Biochemist: How does a small helical protein grip a surface where aromatic rings lie among charged and polar side chains? That is the problem posed by these strands and loops of the META domain-containing protein from Roseibacterium beibuensis.

The target sequence is MHRISIALAIAMTVPPAAFANGDDLPPQLVGPDWQVLQIGDEDLPEDVEVTLTMGEDGRLAGAGGCNRYFAGYEVTDGTISVAEIASTMMACEEARMALERRYFDALSRVETYAFDEDGLLVLSDADGVAITARAGDAEED

Our starting 71-residue minibinder is GNNLPPGAERIQRIVREIDRIIREAKRRGESIEETKRKLARFLEENAESEKEYRSLLAFAFDLLIYIWRRR

Predicted complex (target, then binder):
């Protein structure tokens, strides 16, 4: 009997990364400049900006309260994983540094994403909601 | 928990060097264009893939604008 399976070996020439990346990026998630409202169940102070943008190039970046940060990310079927977070090295007052550590810790643990009825982004870890964010309009200059 | 992968320390060093390049360039009064060229050259030498290069360069240029406009 024949080697029909061998005739289909052409599939080995397909680069997996090219098909796995940009084709599955959810349009609601990727692109907006998300403004973080809560870390866990704690509201952010009024004078602190924490932001998160996910780009089509696999970049996750933003402001962490004191420093700016960068990480890789991957998204599949309602799941999200965030690679190691790198940040700049500014020193700020201790309250800001503590908030930034809480944010980076929360962000590193996220495993799923969803949108609530108001369009808020909800990022969750194994224990529940880790980050809640609003789609930010870049403040008009 | 486990330890950070070895690549995590490398990316952190790259991000901190980007920050240092930008802040030194601003302190010296270098142009944005010259600073962009320095950032691109640094990342060409330190990024390990085309995807990583593009991602870090976008981050670097966003950070450059952010730092330049804060003064």
């Amino acid at each position: 009997m024949h080697r029909i399976s061998i005739a289909l070996a052409i599939a080995m020439t397909v680069p997996p990364a090219a098909f796995a990346n940009g084709d599955d990026l959810p349009p609601q998630l990727v692109g907006p400049d998300w403004q973080v409202l809560q870390i866990g169940d704690e509201d952010l102070p009024e004078d602190v900006e924490v932001t998160l943008t996910m780009g089509e190039d696999g970049r996750l970046a933003g402001a962490g309260g004191c420093n700016r940060y960068f990480a890789g990310y991957e998204v599949t079927d309602g799941t999200i994983s965030v690679a190691e977070i790198a940040s700049t090295m500014m020193a700020c007052e201790e309250a800001r540094m503590a908030l930034e550590r809480r944010y980076f810790d929360a962000l590193s643990r996220v495993e799923t994403y969803a949108f609530d009825e108001d369009g808020l982004l909800v990022l969750s870890d194994a224990d529940g909601v880790a980050i809640t964010a609003r789609a930010g309009d870049a403040e008009e200059d | 928990g486990n330890n950070l992968p070895p690549g995590a320390e490398r990316i952190q060093r790259i991000v901190r060097e980007i920050d240092r390049i930008i802040r030194e360039a601003k302190r010296r009064g270098e142009s944005i264009e010259e600073t962009k060229r320095k950032l691109a050259r640094f990342l060409e030498e330190n990024a390990e893939s085309e995807k990583e290069y593009r991602s870090l360069l976008a981050f670097a240029f966003d950070l450059l604008i952010y730092i330049w406009r804060r003064r």

Structural biologist: The structures and binding outcomes are all computed, with no affinity measurements behind them. The binder's first helix lies along the target loop from Glu84 to Met89. Its third helix crosses the strands bearing the target's Arg59, Arg68, Tyr69 and Phe70. Each trial is compared with the parent sequence, meaning the best design so far.

Biochemist: If we introduced F59I, should we expect the binder to improve?

Structural biologist: No, expect a steep decline. The binder's Phe59, in the third helix, rests against the target's Tyr69 and Phe70. With isoleucine, no reliable binding arrangement emerges. It is still hydrophobic, but its branched shape probably cannot replace a flat ring.

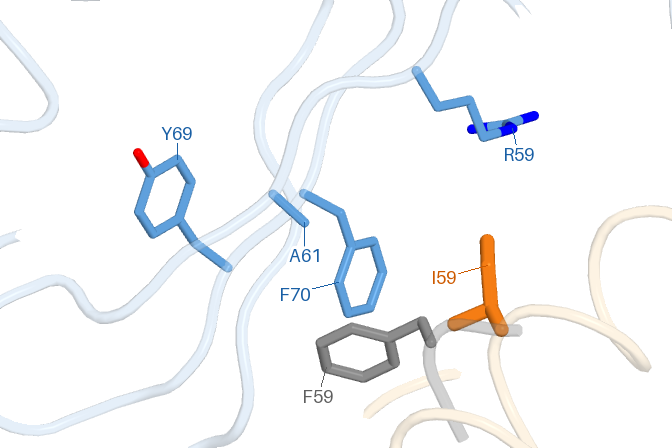
F59I, with the old side chain in gray, the new one in orange, and the target's Arg59, Ala61, Tyr69 and Phe70 in blue. These views use one predicted model apiece and draw its polar contacts as dashes; the text follows the consensus of the predictions, so the two can differ.

Biochemist: F59P: keep or toss, binding-wise?

Structural biologist: Toss; predicted binding worsens sharply. The binder's placement becomes uncertain. Proline removes the ring that meets the target's aromatics, and it lacks the backbone NH that a helix uses for hydrogen bonding.

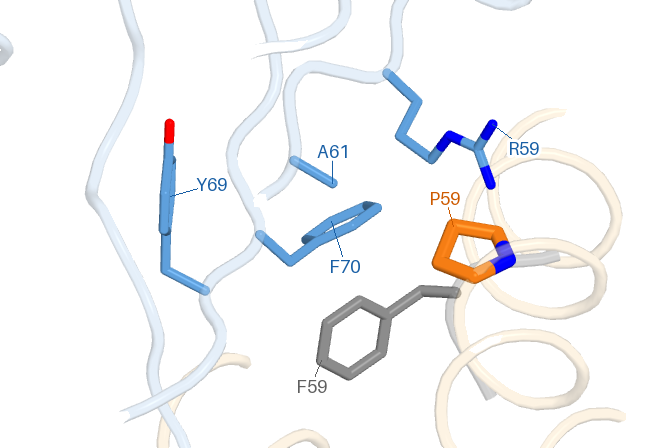
F59P laid onto the parent's pose, beside the target's Tyr69 and Phe70.

Biochemist: Would ordering F59M give me a better binder than I have now?

Structural biologist: No, a much worse one is predicted, again without a dependable model of the complex. Methionine is flexible and nonpolar, so this suggests that the target's Tyr69 and Phe70 need more than a greasy neighbor.

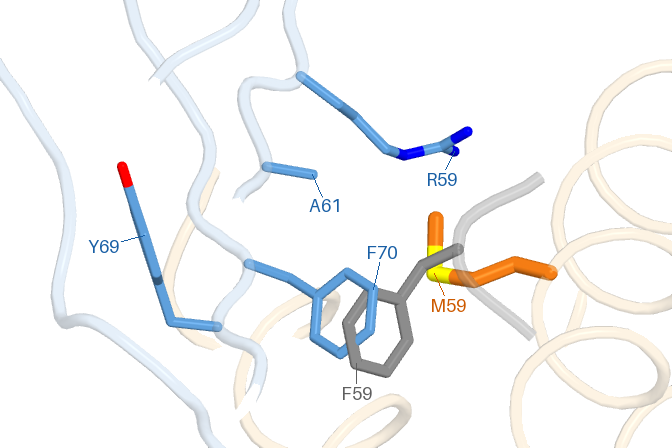
F59M near the target's Tyr69 and Phe70.

Biochemist: If we introduced P5I+L56Y, should we expect an improvement?

Structural biologist: No, expect a decline. The binder's Pro5, in the loop before the first helix, touches the target's Glu84, while Leu56 in the third helix meets the target's Phe70. The variant cannot be placed with confidence. Tyrosine may crowd Phe70, or losing proline may loosen the loop; the pair doesn't tell us which.

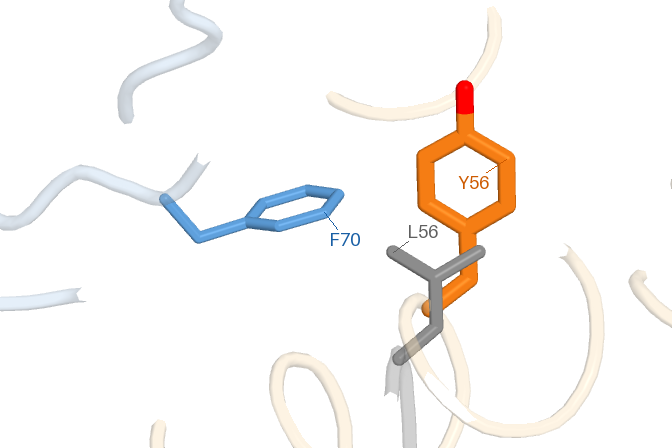
L56Y beside the target's Phe70.

Biochemist: R23A: keep or toss?

Structural biologist: Toss; computed binding worsens. The binder's Arg23, in the first helix, only grazes the target's Met90, and alanine makes no lasting contact. Elsewhere, the binder's Pro5, Ile11 and Ser55 lose their respective links to the target's Glu84, Phe70 and Asp57 backbone. The local contact doesn't explain those distant losses.

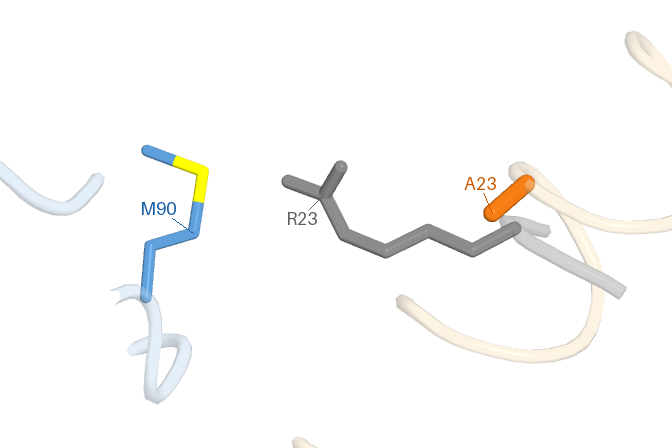
R23A and the target's Met90.

Biochemist: Would ordering I11S+D62K give me a better binder?

Structural biologist: No, a worse one, by prediction. The binder's Ile11, in the first helix, leans on the target's Phe70, and Asp62 in the third forms a salt bridge with the target's Arg59. The variant has no trustworthy docked position. Serine gives up nonpolar surface and lysine would face a like charge, so either could be responsible.

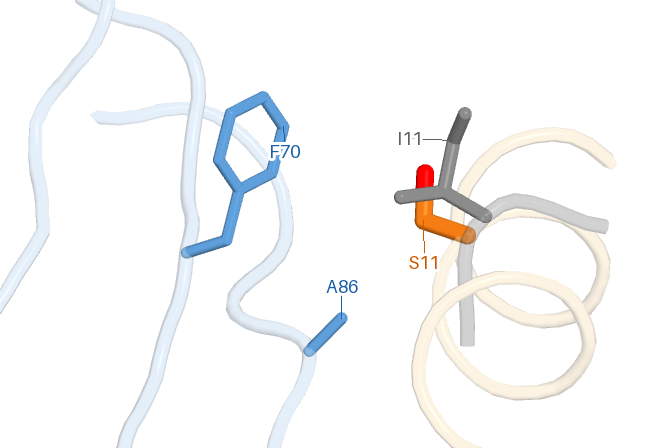
I11S superimposed on the parent's pose, with the target's Phe70 and Ala86.

Biochemist: If we introduced F59W, should we expect the binder to improve?

Structural biologist: No, expect a large decline. The fit against the target's Tyr69 and Phe70 gives way to an uncertain placement. Tryptophan is aromatic but bulkier, so I infer that this spot selects for phenylalanine's size and shape.

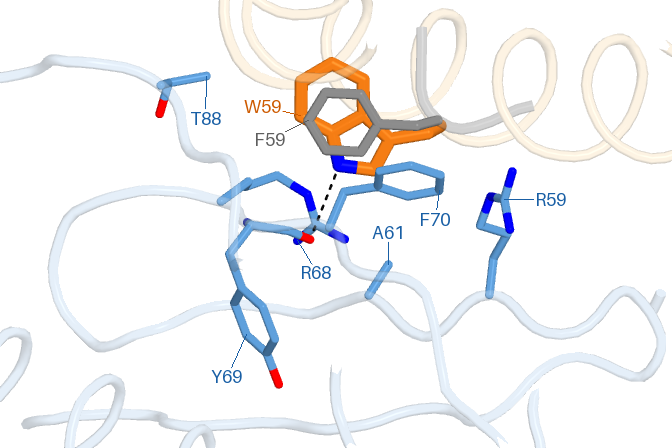
F59W among the target's Arg68, Tyr69, Phe70 and Thr88.

Biochemist: P5R+V15K: keep or toss, binding-wise?

Structural biologist: Toss; predicted binding falls a long way. The binder's Pro5 touches the target's Glu84, and Val15 in the first helix nestles against the target's Ala86 and Ser87. No convincing complex emerges for the variant. Burying lysine's charge in that snug spot could be costly, though the arginine may contribute too.

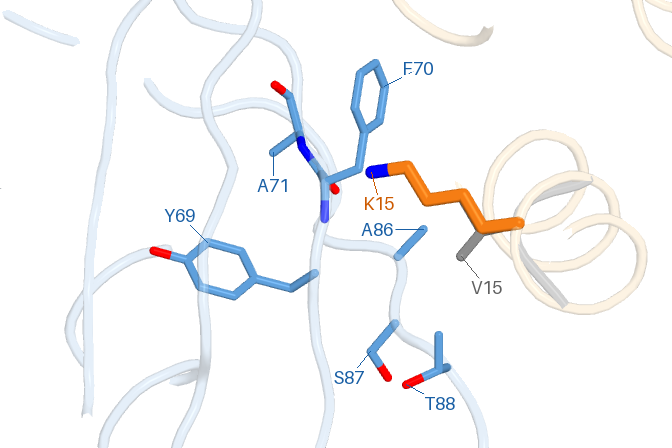
V15K overlaid on the parent's pose, near the target's Phe70, Ala86 and Ser87.

Biochemist: Would ordering S55Q give me a better binder than I have now?

Structural biologist: Yes, a better one is predicted. The binder's Ser55, in the third helix, hydrogen-bonds to the target's Asp57 backbone and touches Phe70. Glutamine keeps both, adds a hydrogen bond to the Gly58 backbone, and lies against the target's Gly58 and Arg59. Its longer reach probably brings the amide to backbone groups that serine cannot engage. S55Q joins the parent sequence.

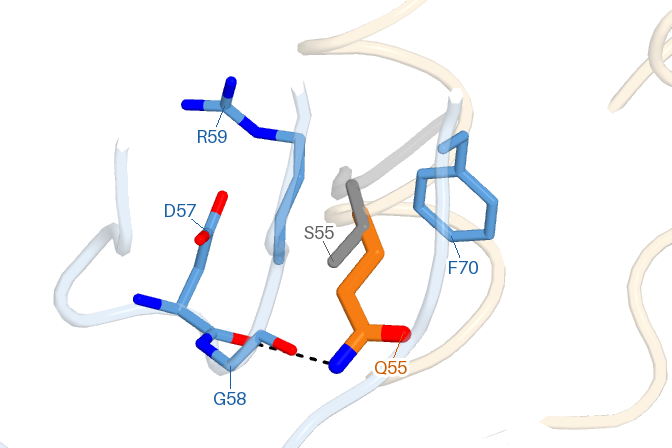
S55Q with the target's Asp57, Gly58, Arg59 and Phe70.

Biochemist: If we introduced Q12W, should we expect an improvement?

Structural biologist: No, expect a severe decline. The binder's Gln12, in the first helix, touches the target's Ala86 and hydrogen-bonds to the Ser87 backbone. With tryptophan, the docking is unresolved. A rigid indole probably cannot reproduce the amide's bond so close to the loop.

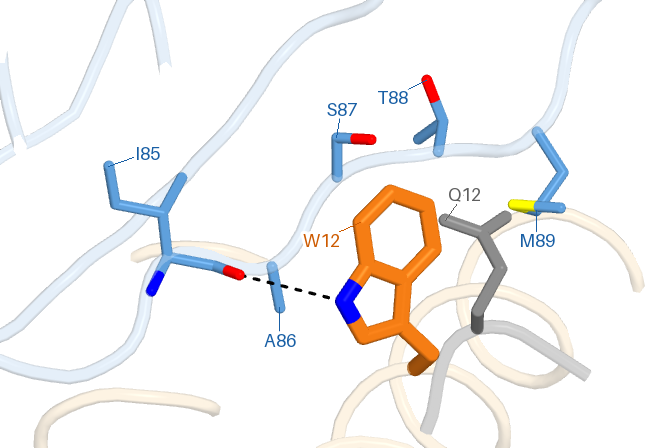
Q12W along the target loop from Ile85 to Met89.

Biochemist: D19G: keep or toss?

Structural biologist: Toss; binding is predicted to be much weaker. The binder's Asp19 sits against the target's Thr88, and the glycine variant has no well-defined bound position. Glycine removes that side chain and may also destabilize the first helix, so this doesn't show that the charge itself matters.

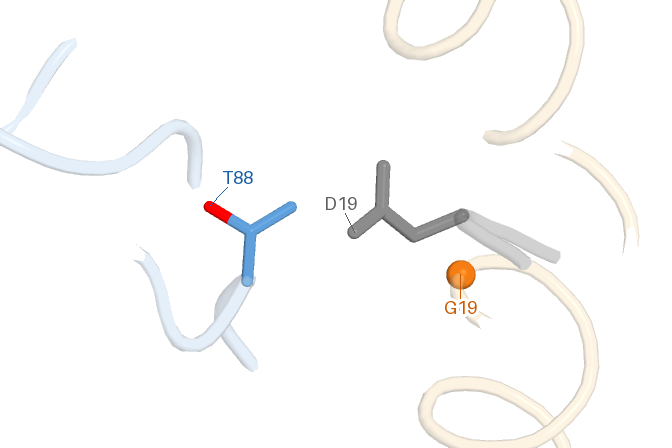
D19G next to the target's Thr88.

Biochemist: Would ordering F59W+L63N give me a better binder?

Structural biologist: No, a far worse one is expected. The binder shifts, with Trp59 touching the target's Arg68, Phe70 and Thr88 and hydrogen-bonding to the Tyr69 backbone. In the third helix, Leu63 covers the target's Arg68 and Thr88; asparagine hydrogen-bonds to Arg68 but loses Thr88. New hydrogen bonds apparently don't make up for an altered fit. Since F59W already fares badly alone, asparagine's own effect is unclear.

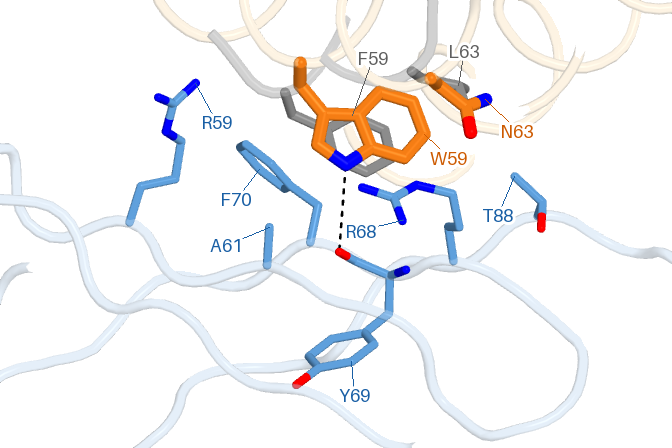
F59W+L63N with the target's Arg68, Tyr69, Phe70 and Thr88.

Biochemist: If we introduced V15A, should we expect the binder to improve?

Structural biologist: No, expect a big drop. The binder's Val15 fills the space against the target's Ala86 and Ser87, and with alanine the placement becomes unreliable. Alanine suits helices well, so the likelier cause is a gap left by the missing methyl groups.

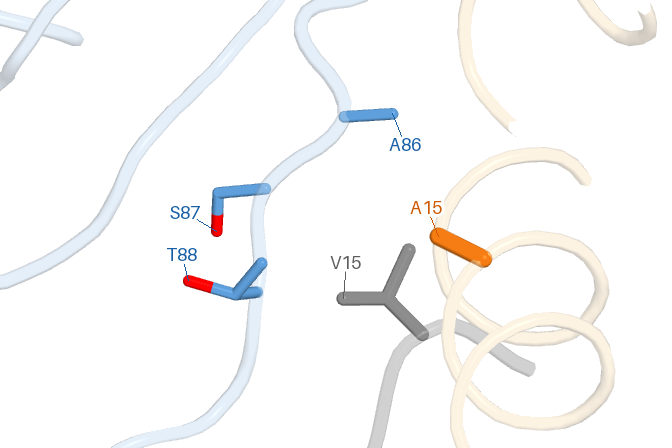
V15A facing the target's Ala86, Ser87 and Thr88.

Biochemist: L56F: keep or toss, binding-wise?

Structural biologist: Toss; modelled binding worsens greatly. Phenylalanine touches the target's Phe70 just as the binder's Leu56 does, so the contacts don't explain it. Perhaps the ring fits the available space less well.

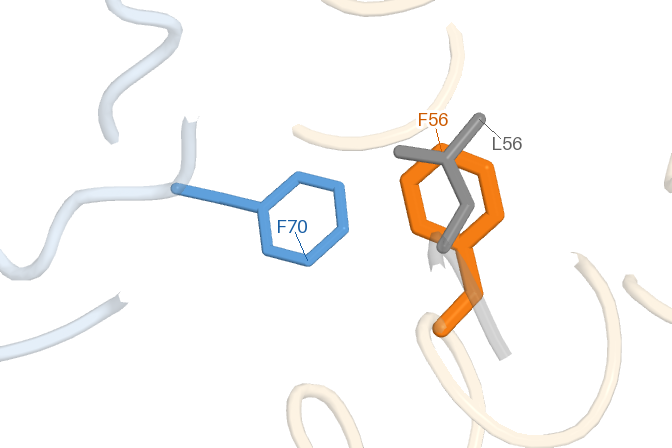
L56F against the target's Phe70.

Biochemist: Would ordering P5D+Q55W give me a better binder?

Structural biologist: No, a much poorer one is predicted, and its position on the target is uncertain. The binder's Pro5 only brushes the target's Glu84, but aspartate could bring a like charge close. Tryptophan removes the amide through which the binder's Gln55 bonds to the target's Asp57 and Gly58 backbone. Both are plausible costs, and we can't separate them.

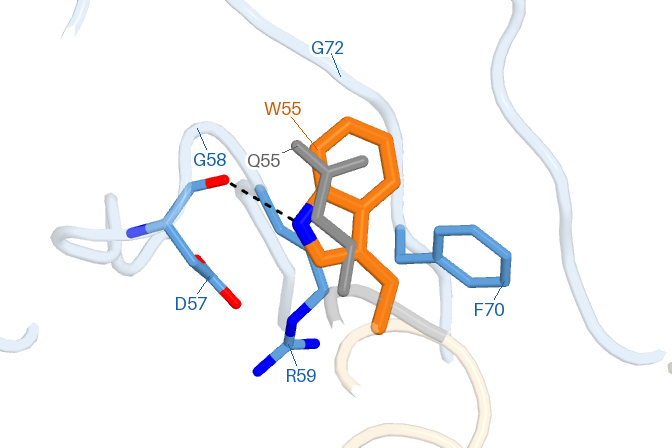
Q55W near the target's Asp57, Gly58, Arg59 and Phe70.

Biochemist: If we introduced I11L+E52L, should we expect an improvement?

Structural biologist: Yes, improvement is expected. The binder's Leu11 keeps isoleucine's contact with the target's Phe70 and also reaches Ala86. In the third helix, Glu52 has no persistent target contact, whereas Leu52 meets Phe70. Fuller nonpolar cover around that ring is a reasonable explanation, though neither substitution can take the credit alone. Both enter the parent sequence.

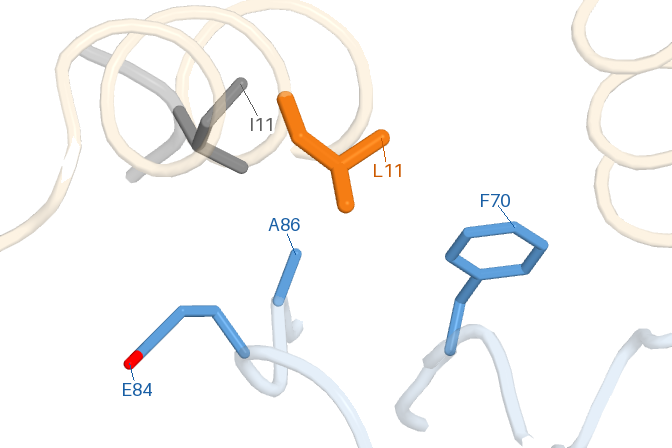
I11L with the target's Phe70, Glu84 and Ala86.

Biochemist: L56A: keep or toss?

Structural biologist: Toss; predicted binding suffers badly. Alanine still touches the target's Phe70, and the binder's Val15 now does too, so the list of partners hides the cause. With both alanine and phenylalanine faring poorly, I infer that leucine's intermediate size and shape suit this space.

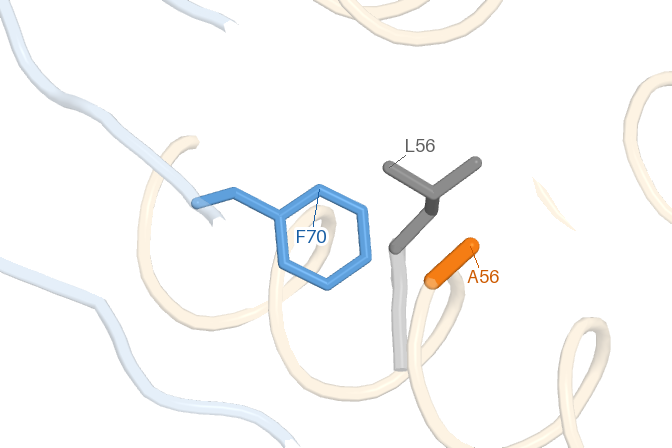
L56A beside the target's Phe70.

Biochemist: Would ordering L11F+Y66E give me a better binder than I have now?

Structural biologist: No, a far worse one is predicted, with no credible docking. The binder's Leu11 fits against the target's Phe70 and Ala86, where a ring might be crowded. Its Tyr66, in the third helix, lies on the target's Arg68. Glutamate offers an opposite charge but gives up the broad aromatic face. Either change could be at fault.

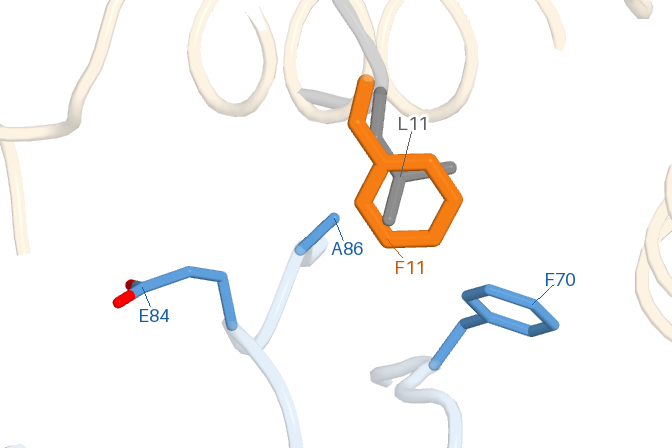
L11F placed on the parent's pose, with the target's Phe70, Glu84 and Ala86.

Biochemist: If we introduced E9S, should we expect the binder to improve?

Structural biologist: Yes, expect an improvement. The binder's Glu9, in the first helix, makes no sustained target contact. Serine just skims the target's Glu84, while the binder's Ala8 loses its contact there. These small changes explain little, although removing a negative charge near Glu84 may ease repulsion. E9S is carried forward.

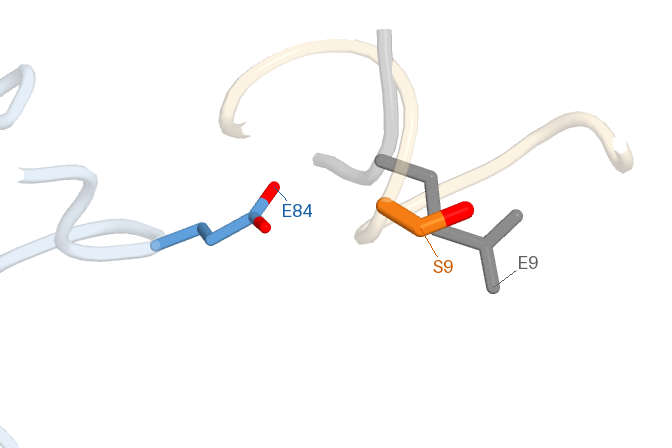
E9S near the target's Glu84.

Biochemist: Which design comes out best overall?

Structural biologist: The one carrying E9S+I11L+E52L+S55Q. It is predicted to bind far better than the starting design, with a confidently modelled interface.

Its sequence is GNNLPPGASRLQRIVREIDRIIREAKRRGESIEETKRKLARFLEENAESEKLYRQLLAFAFDLLIYIWRRR

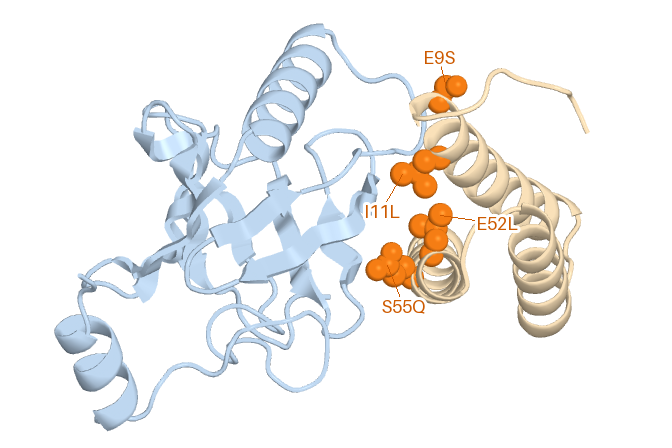
The final complex, with the target in pale blue, the binder in pale orange, and side chains that differ from the start as orange spheres.

Biochemist: So what does this target want from a binder?

Structural biologist: The predictions favor a closely fitted nonpolar cluster around the target's Phe70, made of the binder's Leu11, Leu52, Leu56 and Phe59. Position 59 wants phenylalanine over every alternative tried, and position 56 wants leucine's middling size. Along the target's Ala86 to Thr88 loop, they favor compact Val15, the amide of Gln12 and retaining Asp19.

At the polar edge, the binder's Gln55 supplies an amide long enough to reach the target's Asp57 and Gly58 backbone. The binder's Asp62 pairs with the target's Arg59, and its Leu63 and Tyr66 cover the target's Arg68, though those positions change only in paired substitutions, leaving their individual value uncertain. Near the target's Glu84, serine is favored over glutamate at binder position 9.

The predictions argue against larger rings in the fitted spots, trimming Val15 or Leu56 to alanine, and putting proline or glycine at helical contact positions. Even a marginal contact like the binder's Arg23 is better left in place than cut back to alanine.